Biochemist: Which surface of the target does this nanobody cover?

Structural biologist: The target is a surface-adhesin E family protein from Acinetobacter. The nanobody lies across a patch of strands, the loops beside them and the start of a helix near the C-terminus. Everything said here about structures and binding outcomes is computed rather than measured.

Biochemist: The target sequence is: MNFKNVLILSICGLISTNSFSESNWELIGKNEVGVYYEIKPDSISSINQSYPRATHKAWIKSVVVEDKIQDGLAVGDYNLSLMYFDCENNTLGVKSSTNYVKQKNGTVKNILLTSYLSSMFDVIPGSIGNVVYDRVCN

The starting nanobody is: EVQLVESGGGLVQAGGSLRLFCAASGFTFDLYSLAWLRQAPGKRREWVALINTEGKTYYADSVKDRFTISRDNAKNTVSLQMNSLKPEDTAIYFCARQRGFLFDLWGQGTQVTVSS

Predicted starting complex, target first:
Amino acid sequence: MNFKNVLILSICGLISTNSFSESNWELIGKNEVGVYYEIKPDSISSINQSYPRATHKAWIKSVVVEDKIQDGLAVGDYNLSLMYFDCENNTLGVKSSTNYVKQKNGTVKNILLTSYLSSMFDVIPGSIGNVVYDRVCN
Amino acid sequence: EVQLVESGGGLVQAGGSLRLFCAASGFTFDLYSLAWLRQAPGKRREWVALINTEGKTYYADSVKDRFTISRDNAKNTVSLQMNSLKPEDTAIYFCARQRGFLFDLWGQGTQVTVSS
């Protein structure tokens, strides 16, 4: 009848996917070599991790808007990183990170950079990491 | 080939000085921030000093006023002058290239040992 119909299921699926991936990114900074950084505000959440210690996590997106670096990324390519933060000890780390690279044939290749939280590092003053940390922890 | 190669490590008495060097090849050096990190036995790898693309420098509190990072973009080198060395500075020192939130290129490291 109403929700059993394919239309309702299709709409819920589309809305959920599009809203999560596209509509909730907040610009937090840009660097001098043509990369914009965005945070997903509704991904900021508390966690209770002891080893290494972390108190919060958030998704960070970076987008190449000028291709100045020979690093395999071109304009429109992007990275998604799940970052962990220790808001009590002023540290951050990368839990997982993936590049999304457009190929010549029009498909998008996912290049996994890391899937493990190996280390937490002190926040470097004046860096984009400092801006992200302040947004998550302060 | 894309690489970082450290040199200049060694054994030195407390209060002494060392200068570490890092030679970069295979990438556009002046478009990256470079850092020195270190790892002592049984401890996590920690950031020591960073120099950005504009030449601005940053230091961990434990080395501030004793260590100086510098870069020579014409020679594709970054160096670390370490003065007033203490036994707690004993570690493997790594040169690394920063990309976003990651250090995506590392040297093999050079051992610095400070004896009392």

Numbering runs sequentially along each chain, and the parent is the best design so far. What happens with aspartate in place of the binder's Leu31 and serine in place of Phe103?

Structural biologist: Leu31, in CDR1, grazes the target's Val33, Lys68 and Ile69, while Phe103, in CDR3, brushes target Ile124. The pair is expected to hurt. The mutant has no reliable placement on the target. Losing hydrophobic surface may be the cause, but neither mutation can be blamed individually.

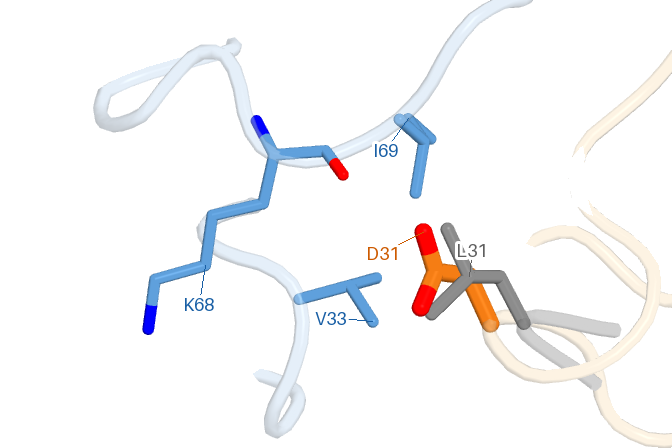
Aspartate in place of Leu31 near target Val33, Lys68 and Ile69, with the old side chain gray, the new one orange and target residues blue. These views use one predicted model apiece and draw its polar contacts as dashes; the discussion ignores those that don't recur across predictions.

Biochemist: What about serine in place of Gly100?

Structural biologist: This CDR3 glycine only just reaches the target's Tyr37. The mutant is inferior by the score, and its position on the target is uncertain. Perhaps this loop benefits from glycine's small size or flexibility.

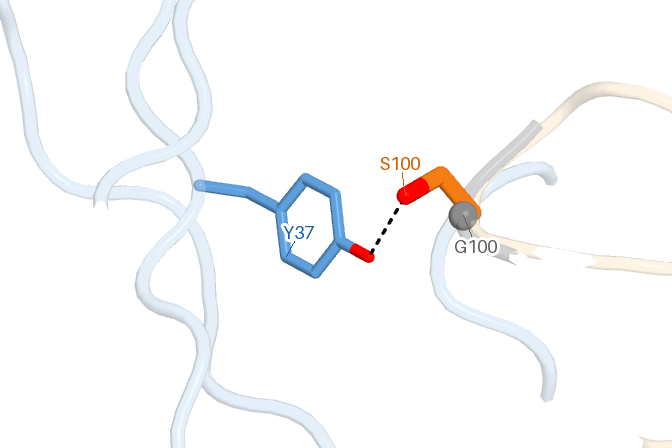
Serine in place of Gly100, beside target Tyr37.

Biochemist: And asparagine in place of Arg99, with leucine in place of Phe101?

Structural biologist: Both sit in CDR3. Arg99 forms a salt bridge with target Asp71, and Phe101 nestles among the target's Tyr37, Ile60, Met83, Ile128, Gly129 and Val132. Together the mutations are expected to hurt. No dependable complex emerges, and the lost charge, the lost ring or both could be responsible.

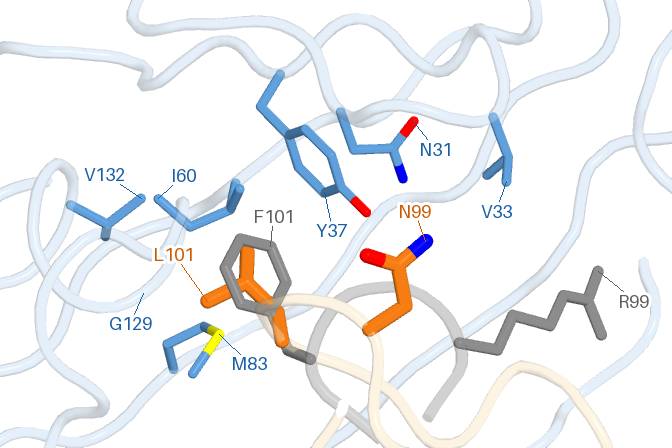
Asparagine in place of Arg99 and leucine in place of Phe101, with target residues including Tyr37, Ile60 and Met83.

Biochemist: How does glycine in place of Leu102 fare?

Structural biologist: That CDR3 leucine rests against the target's Val94 and Leu113. The mutant is about level by the score, so the parent stays. Glycine makes no lasting target contact, which suggests that the leucine's packing contributes little overall.

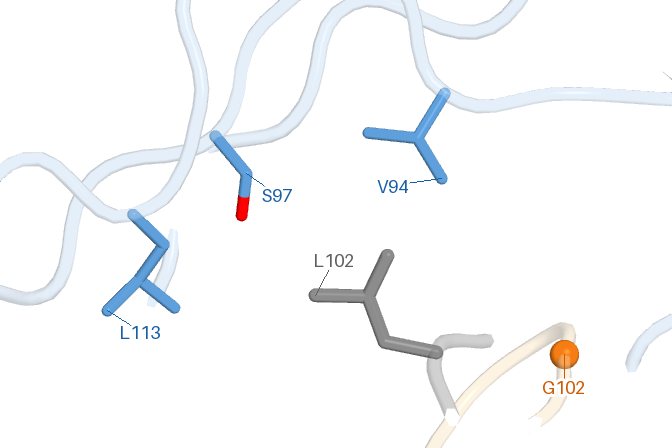
Glycine in place of Leu102, near target Val94, Ser97 and Leu113.

Biochemist: What does phenylalanine in place of Gln98 do?

Structural biologist: Gln98, in CDR3, makes only glancing contact with target Ile124. This mutation is expected to help greatly, and the mutant becomes the parent. The ring lies against the target's Ile124 and Ser127. Elsewhere, binder Leu31 settles onto target Val33, binder Tyr32 hydrogen-bonds to target Asp71, and binder Gly100 forms a backbone-to-backbone hydrogen bond with target Gly129. Some packing by the binder's Arg99 and Phe101 is lost. A broad nonpolar ring probably covers the isoleucine better than a polar amide does, reseating the loop.

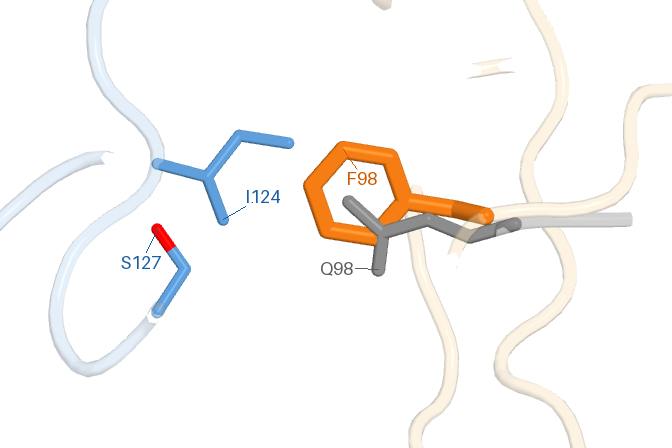
Phenylalanine in place of Gln98, beside target Ile124 and Ser127.

Biochemist: With Phe98 present, what comes of serine in place of Gly100?

Structural biologist: The glycine now has that backbone bond to target Gly129. By the score, the mutant is far inferior. Serine keeps the bond, hydrogen-bonds to the target's Asn31 and Tyr37, and presses against its Tyr37 and Ile128. However, binder Tyr32 loses its bond to target Asp71, and binder Phe101 loses contact with target Ser81. Serine may unsettle its neighbours, though the contacts do not readily explain so large a drop.

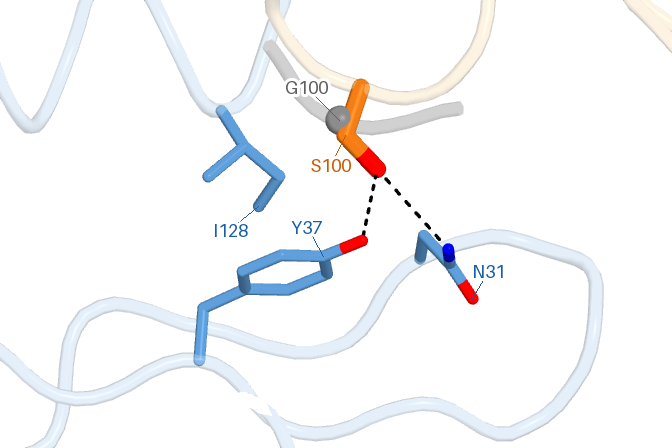
Serine in place of Gly100, with target Asn31, Tyr37 and Ile128.

Biochemist: Suppose serine in place of Gly100 comes with tyrosine in place of Phe101?

Structural biologist: In the parent, Gly100 bonds to target Gly129, and Phe101 contacts the target's Tyr37, Ile60, Ser81, Met83 and Val94. The combination is superior by the score, and both mutations are carried forward. Ser100 keeps the Gly129 bond and adds hydrogen bonds with target Tyr37 and Ser127. Tyr101 keeps the ring's partners except Ser81 and reaches target Ile128 and Gly129, while binder Phe103 closes onto target Ile124. Since serine alone fares badly on the same parent, tyrosine makes the difference, perhaps by seating the ring in a way that accommodates serine. Its effect without serine is unknown.

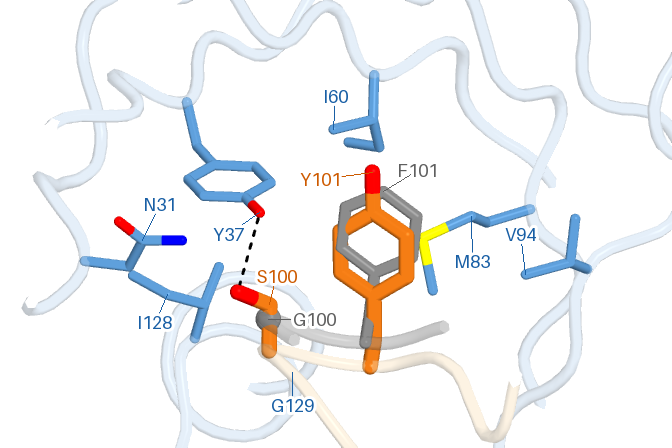
Serine in place of Gly100 and tyrosine in place of Phe101, with target residues including Tyr37, Met83, Ile128 and Gly129.

Biochemist: What about serine in place of Leu50, plus isoleucine in place of Ser100?

Structural biologist: Leu50, in CDR2, leans on target Ile124, and Ser100 makes those hydrogen bonds while fitting against target Tyr37 and Ile128. This pair is expected to hurt badly. The mutant cannot be placed with confidence. Plausibly one mutation strips hydrophobic cover while the other crowds a polar site, but their effects cannot be separated.

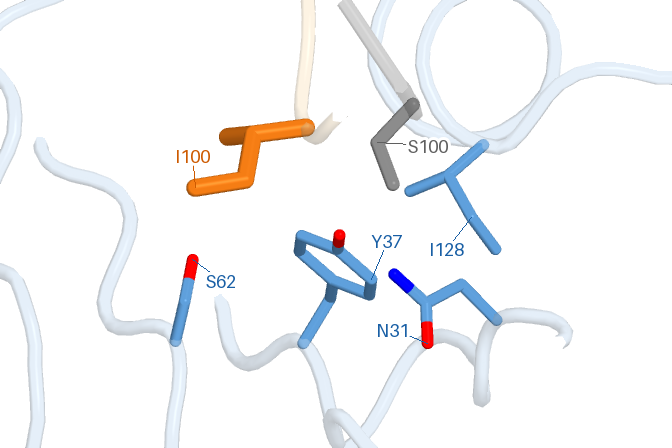
Isoleucine in place of Ser100, near target Asn31, Tyr37, Ser62 and Ile128.

Biochemist: And alanine in place of Tyr58?

Structural biologist: This CDR2 tyrosine lies against target Pro125. The score puts the mutant as inferior. Alanine has no stable target contact, and binder Ser100 loses its backbone hydrogen bond with target Ser127. Aromatic rings pair well with proline, so the tyrosine probably steadies the binder on this loop.

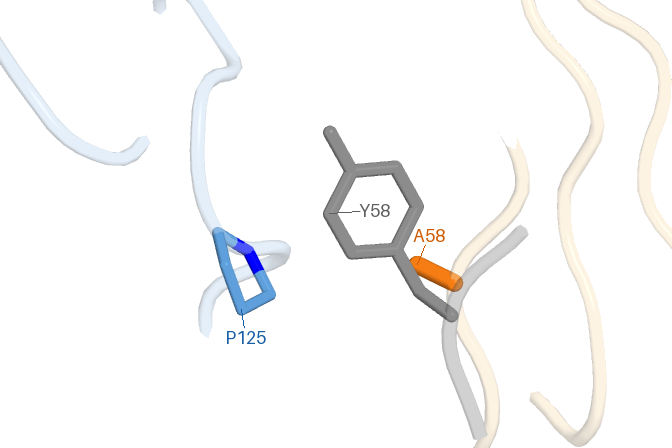
Alanine in place of Tyr58, beside target Pro125.

Biochemist: How about tryptophan in place of Leu31?

Structural biologist: Leu31 now sits against the target's Val33 and Ile69. The mutation is expected to hurt. Tryptophan keeps both partners and adds target Lys68, so the contacts do not explain the result. Its bulk may simply fit less comfortably.

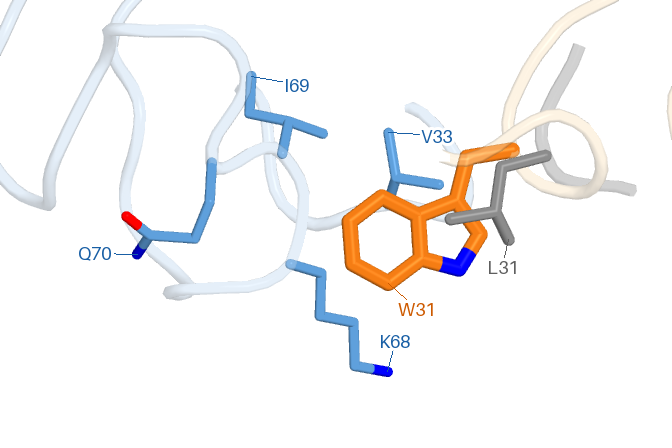
Tryptophan in place of Leu31, with target Val33, Lys68, Ile69 and Gln70.

Biochemist: What happens with lysine in place of Tyr101?

Structural biologist: Tyr101 occupies the patch formed by the target's Tyr37, Ile60, Met83, Val94, Ile128 and Gly129. The lysine mutant is far inferior by the score and finds no convincing position. A flexible, charged side chain is probably a poor substitute for a ring on such a nonpolar surface.

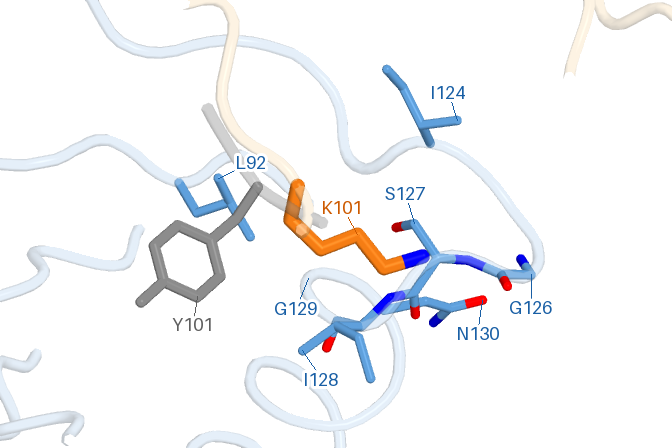
Lysine in place of Tyr101, overlaid on the parent's pose, with target residues including Leu92, Ile124, Ile128 and Gly129.

Biochemist: And the opposite charge, aspartate in place of Tyr101?

Structural biologist: The tyrosine starts on the same patch, and this mutation too is expected to hurt severely. Again the arrangement of the complex is uncertain. With both charges faring badly, the likely problem is losing the ring or burying a charge of either sign.

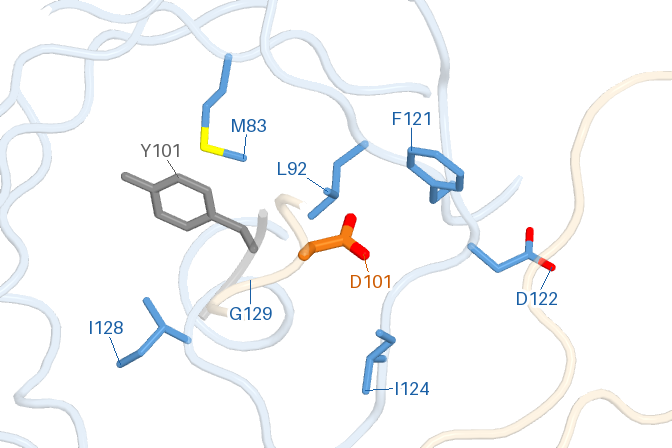
Aspartate in place of Tyr101, overlaid on the parent's pose, with target residues including Met83, Phe121 and Ile128.

Biochemist: What does glutamate in place of Leu102 give?

Structural biologist: In this parent the leucine only skims target Val94. Glutamate is expected to help, and it is carried forward. It packs against Val94, presumably through its methylene groups. In the binder's framework, Trp47 exchanges one hydrogen bond with target Asp122 for another, and Arg44 loses one to the backbone of target Met120. Given that glycine is tolerated in the starting design, this may be an exposed edge where a charge can stay hydrated, but the contacts give no clear reason for the gain.

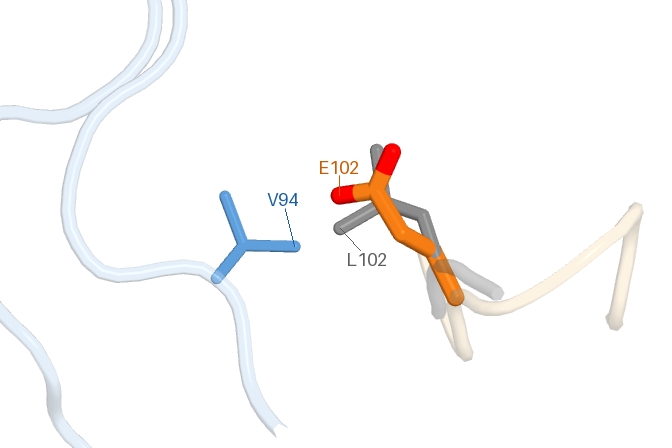
Glutamate in place of Leu102, beside target Val94.

Biochemist: What about serine in place of Thr53, with valine in place of Phe98?

Structural biologist: Thr53, in CDR2, touches target Glu32, and Phe98 covers target Ile124 and Ser127. This mutant comes out far inferior by the score. Ser53 has no persistent partner, and Val98 retains only Ile124. Binder Trp47 lets go of target Asp122, although binder Arg99 gains a salt bridge with target Asp71. The earlier gain from Phe98 makes the missing ring a likely cause, but the serine may contribute.

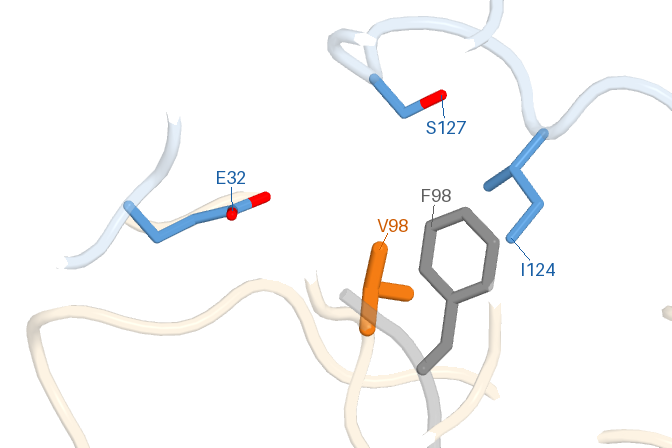
Valine in place of Phe98, with target Glu32, Ile124 and Ser127.

Biochemist: With Glu102 next door, how does lysine in place of Tyr101 fare?

Structural biologist: Tyrosine still spans the patch from the target's strands to its helix. Lysine is expected to hurt greatly here too. This time it has a modelled position, touching target Tyr37 and Met83 and hydrogen-bonding to target Ser81, but it misses the ring's other partners. That polar bond apparently cannot repay the lost packing.

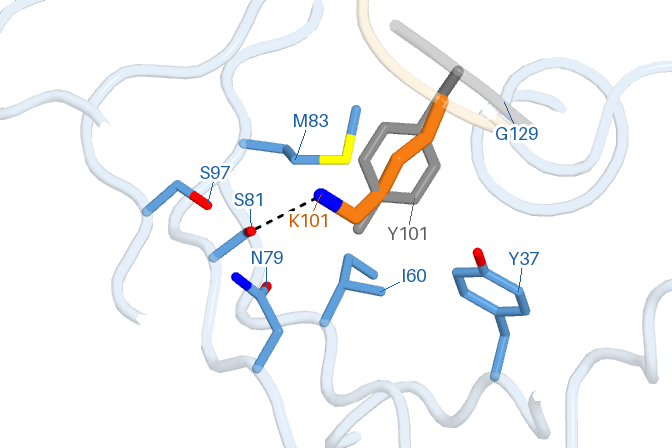
Lysine in place of Tyr101, with target residues including Tyr37, Ile60, Ser81 and Met83.

Biochemist: And leucine in place of Tyr32, with aspartate in place of Leu50?

Structural biologist: Tyr32, in CDR1, lightly touches target Ile69, while Leu50 rests on target Ile124. The pair is far inferior by the score, with no trustworthy placement. A carboxylate beside isoleucine is probably costly, though neither mutation is examined alone.

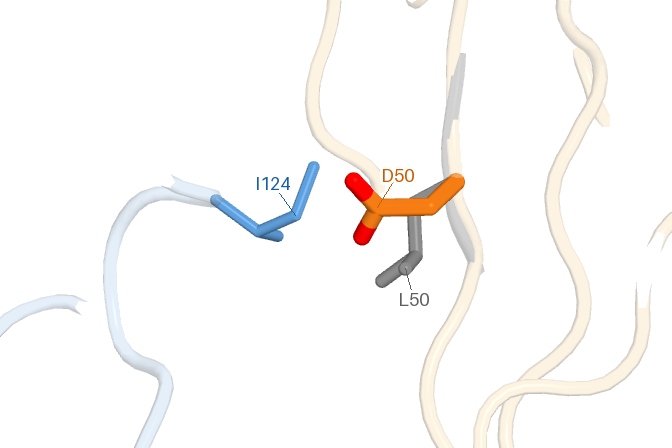
Aspartate in place of Leu50, overlaid on the parent's pose beside target Ile124.

Biochemist: Which design is best overall?

Structural biologist: The one carrying Phe98, Ser100, Tyr101 and Glu102, all in CDR3. It is far superior to the start by the score, and its interface is confidently predicted.

Its sequence is: EVQLVESGGGLVQAGGSLRLFCAASGFTFDLYSLAWLRQAPGKRREWVALINTEGKTYYADSVKDRFTISRDNAKNTVSLQMNSLKPEDTAIYFCARFRSYEFDLWGQGTQVTVSS

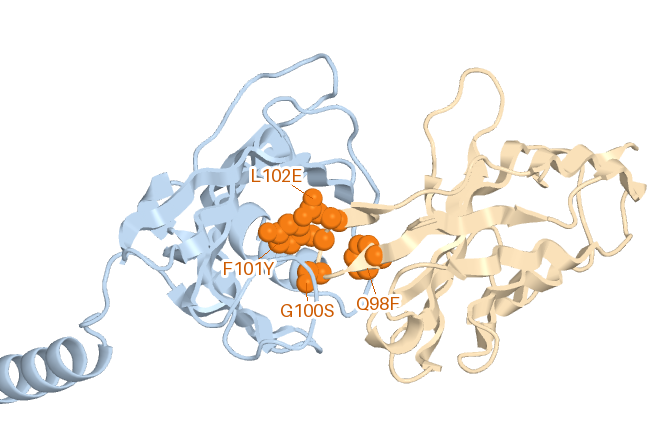
The whole final complex, with the target pale blue, the binder pale orange and side chains that differ from the start as orange spheres.

Biochemist: So what does this target want from a binder?

Structural biologist: The predictions favor two aromatic anchors: phenylalanine at binder position 98, over target Ile124 and Ser127, and tyrosine at 101, on the hydrophobic patch around target Tyr37, Ile60 and Met83. Binder position 100 appears to need a small residue whose backbone can meet target Gly129, with serine favored only alongside Tyr101. Position 102 is more forgiving and prefers glutamate to leucine.

Around that core, they favor keeping the binder's Tyr58 against target Pro125, its Leu31 against target Val33 and Ile69, and probably its Leu50 against target Ile124. The framework adds hydrophobic cover, with Leu37 and Trp106 on target Phe121 and Trp47 on target Ile124 and Pro125, though no mutant probes these. The predictions argue against a charge at binder position 101, alanine at 58, tryptophan at 31 and, less certainly, a polar residue at 50 or a smaller one at 98.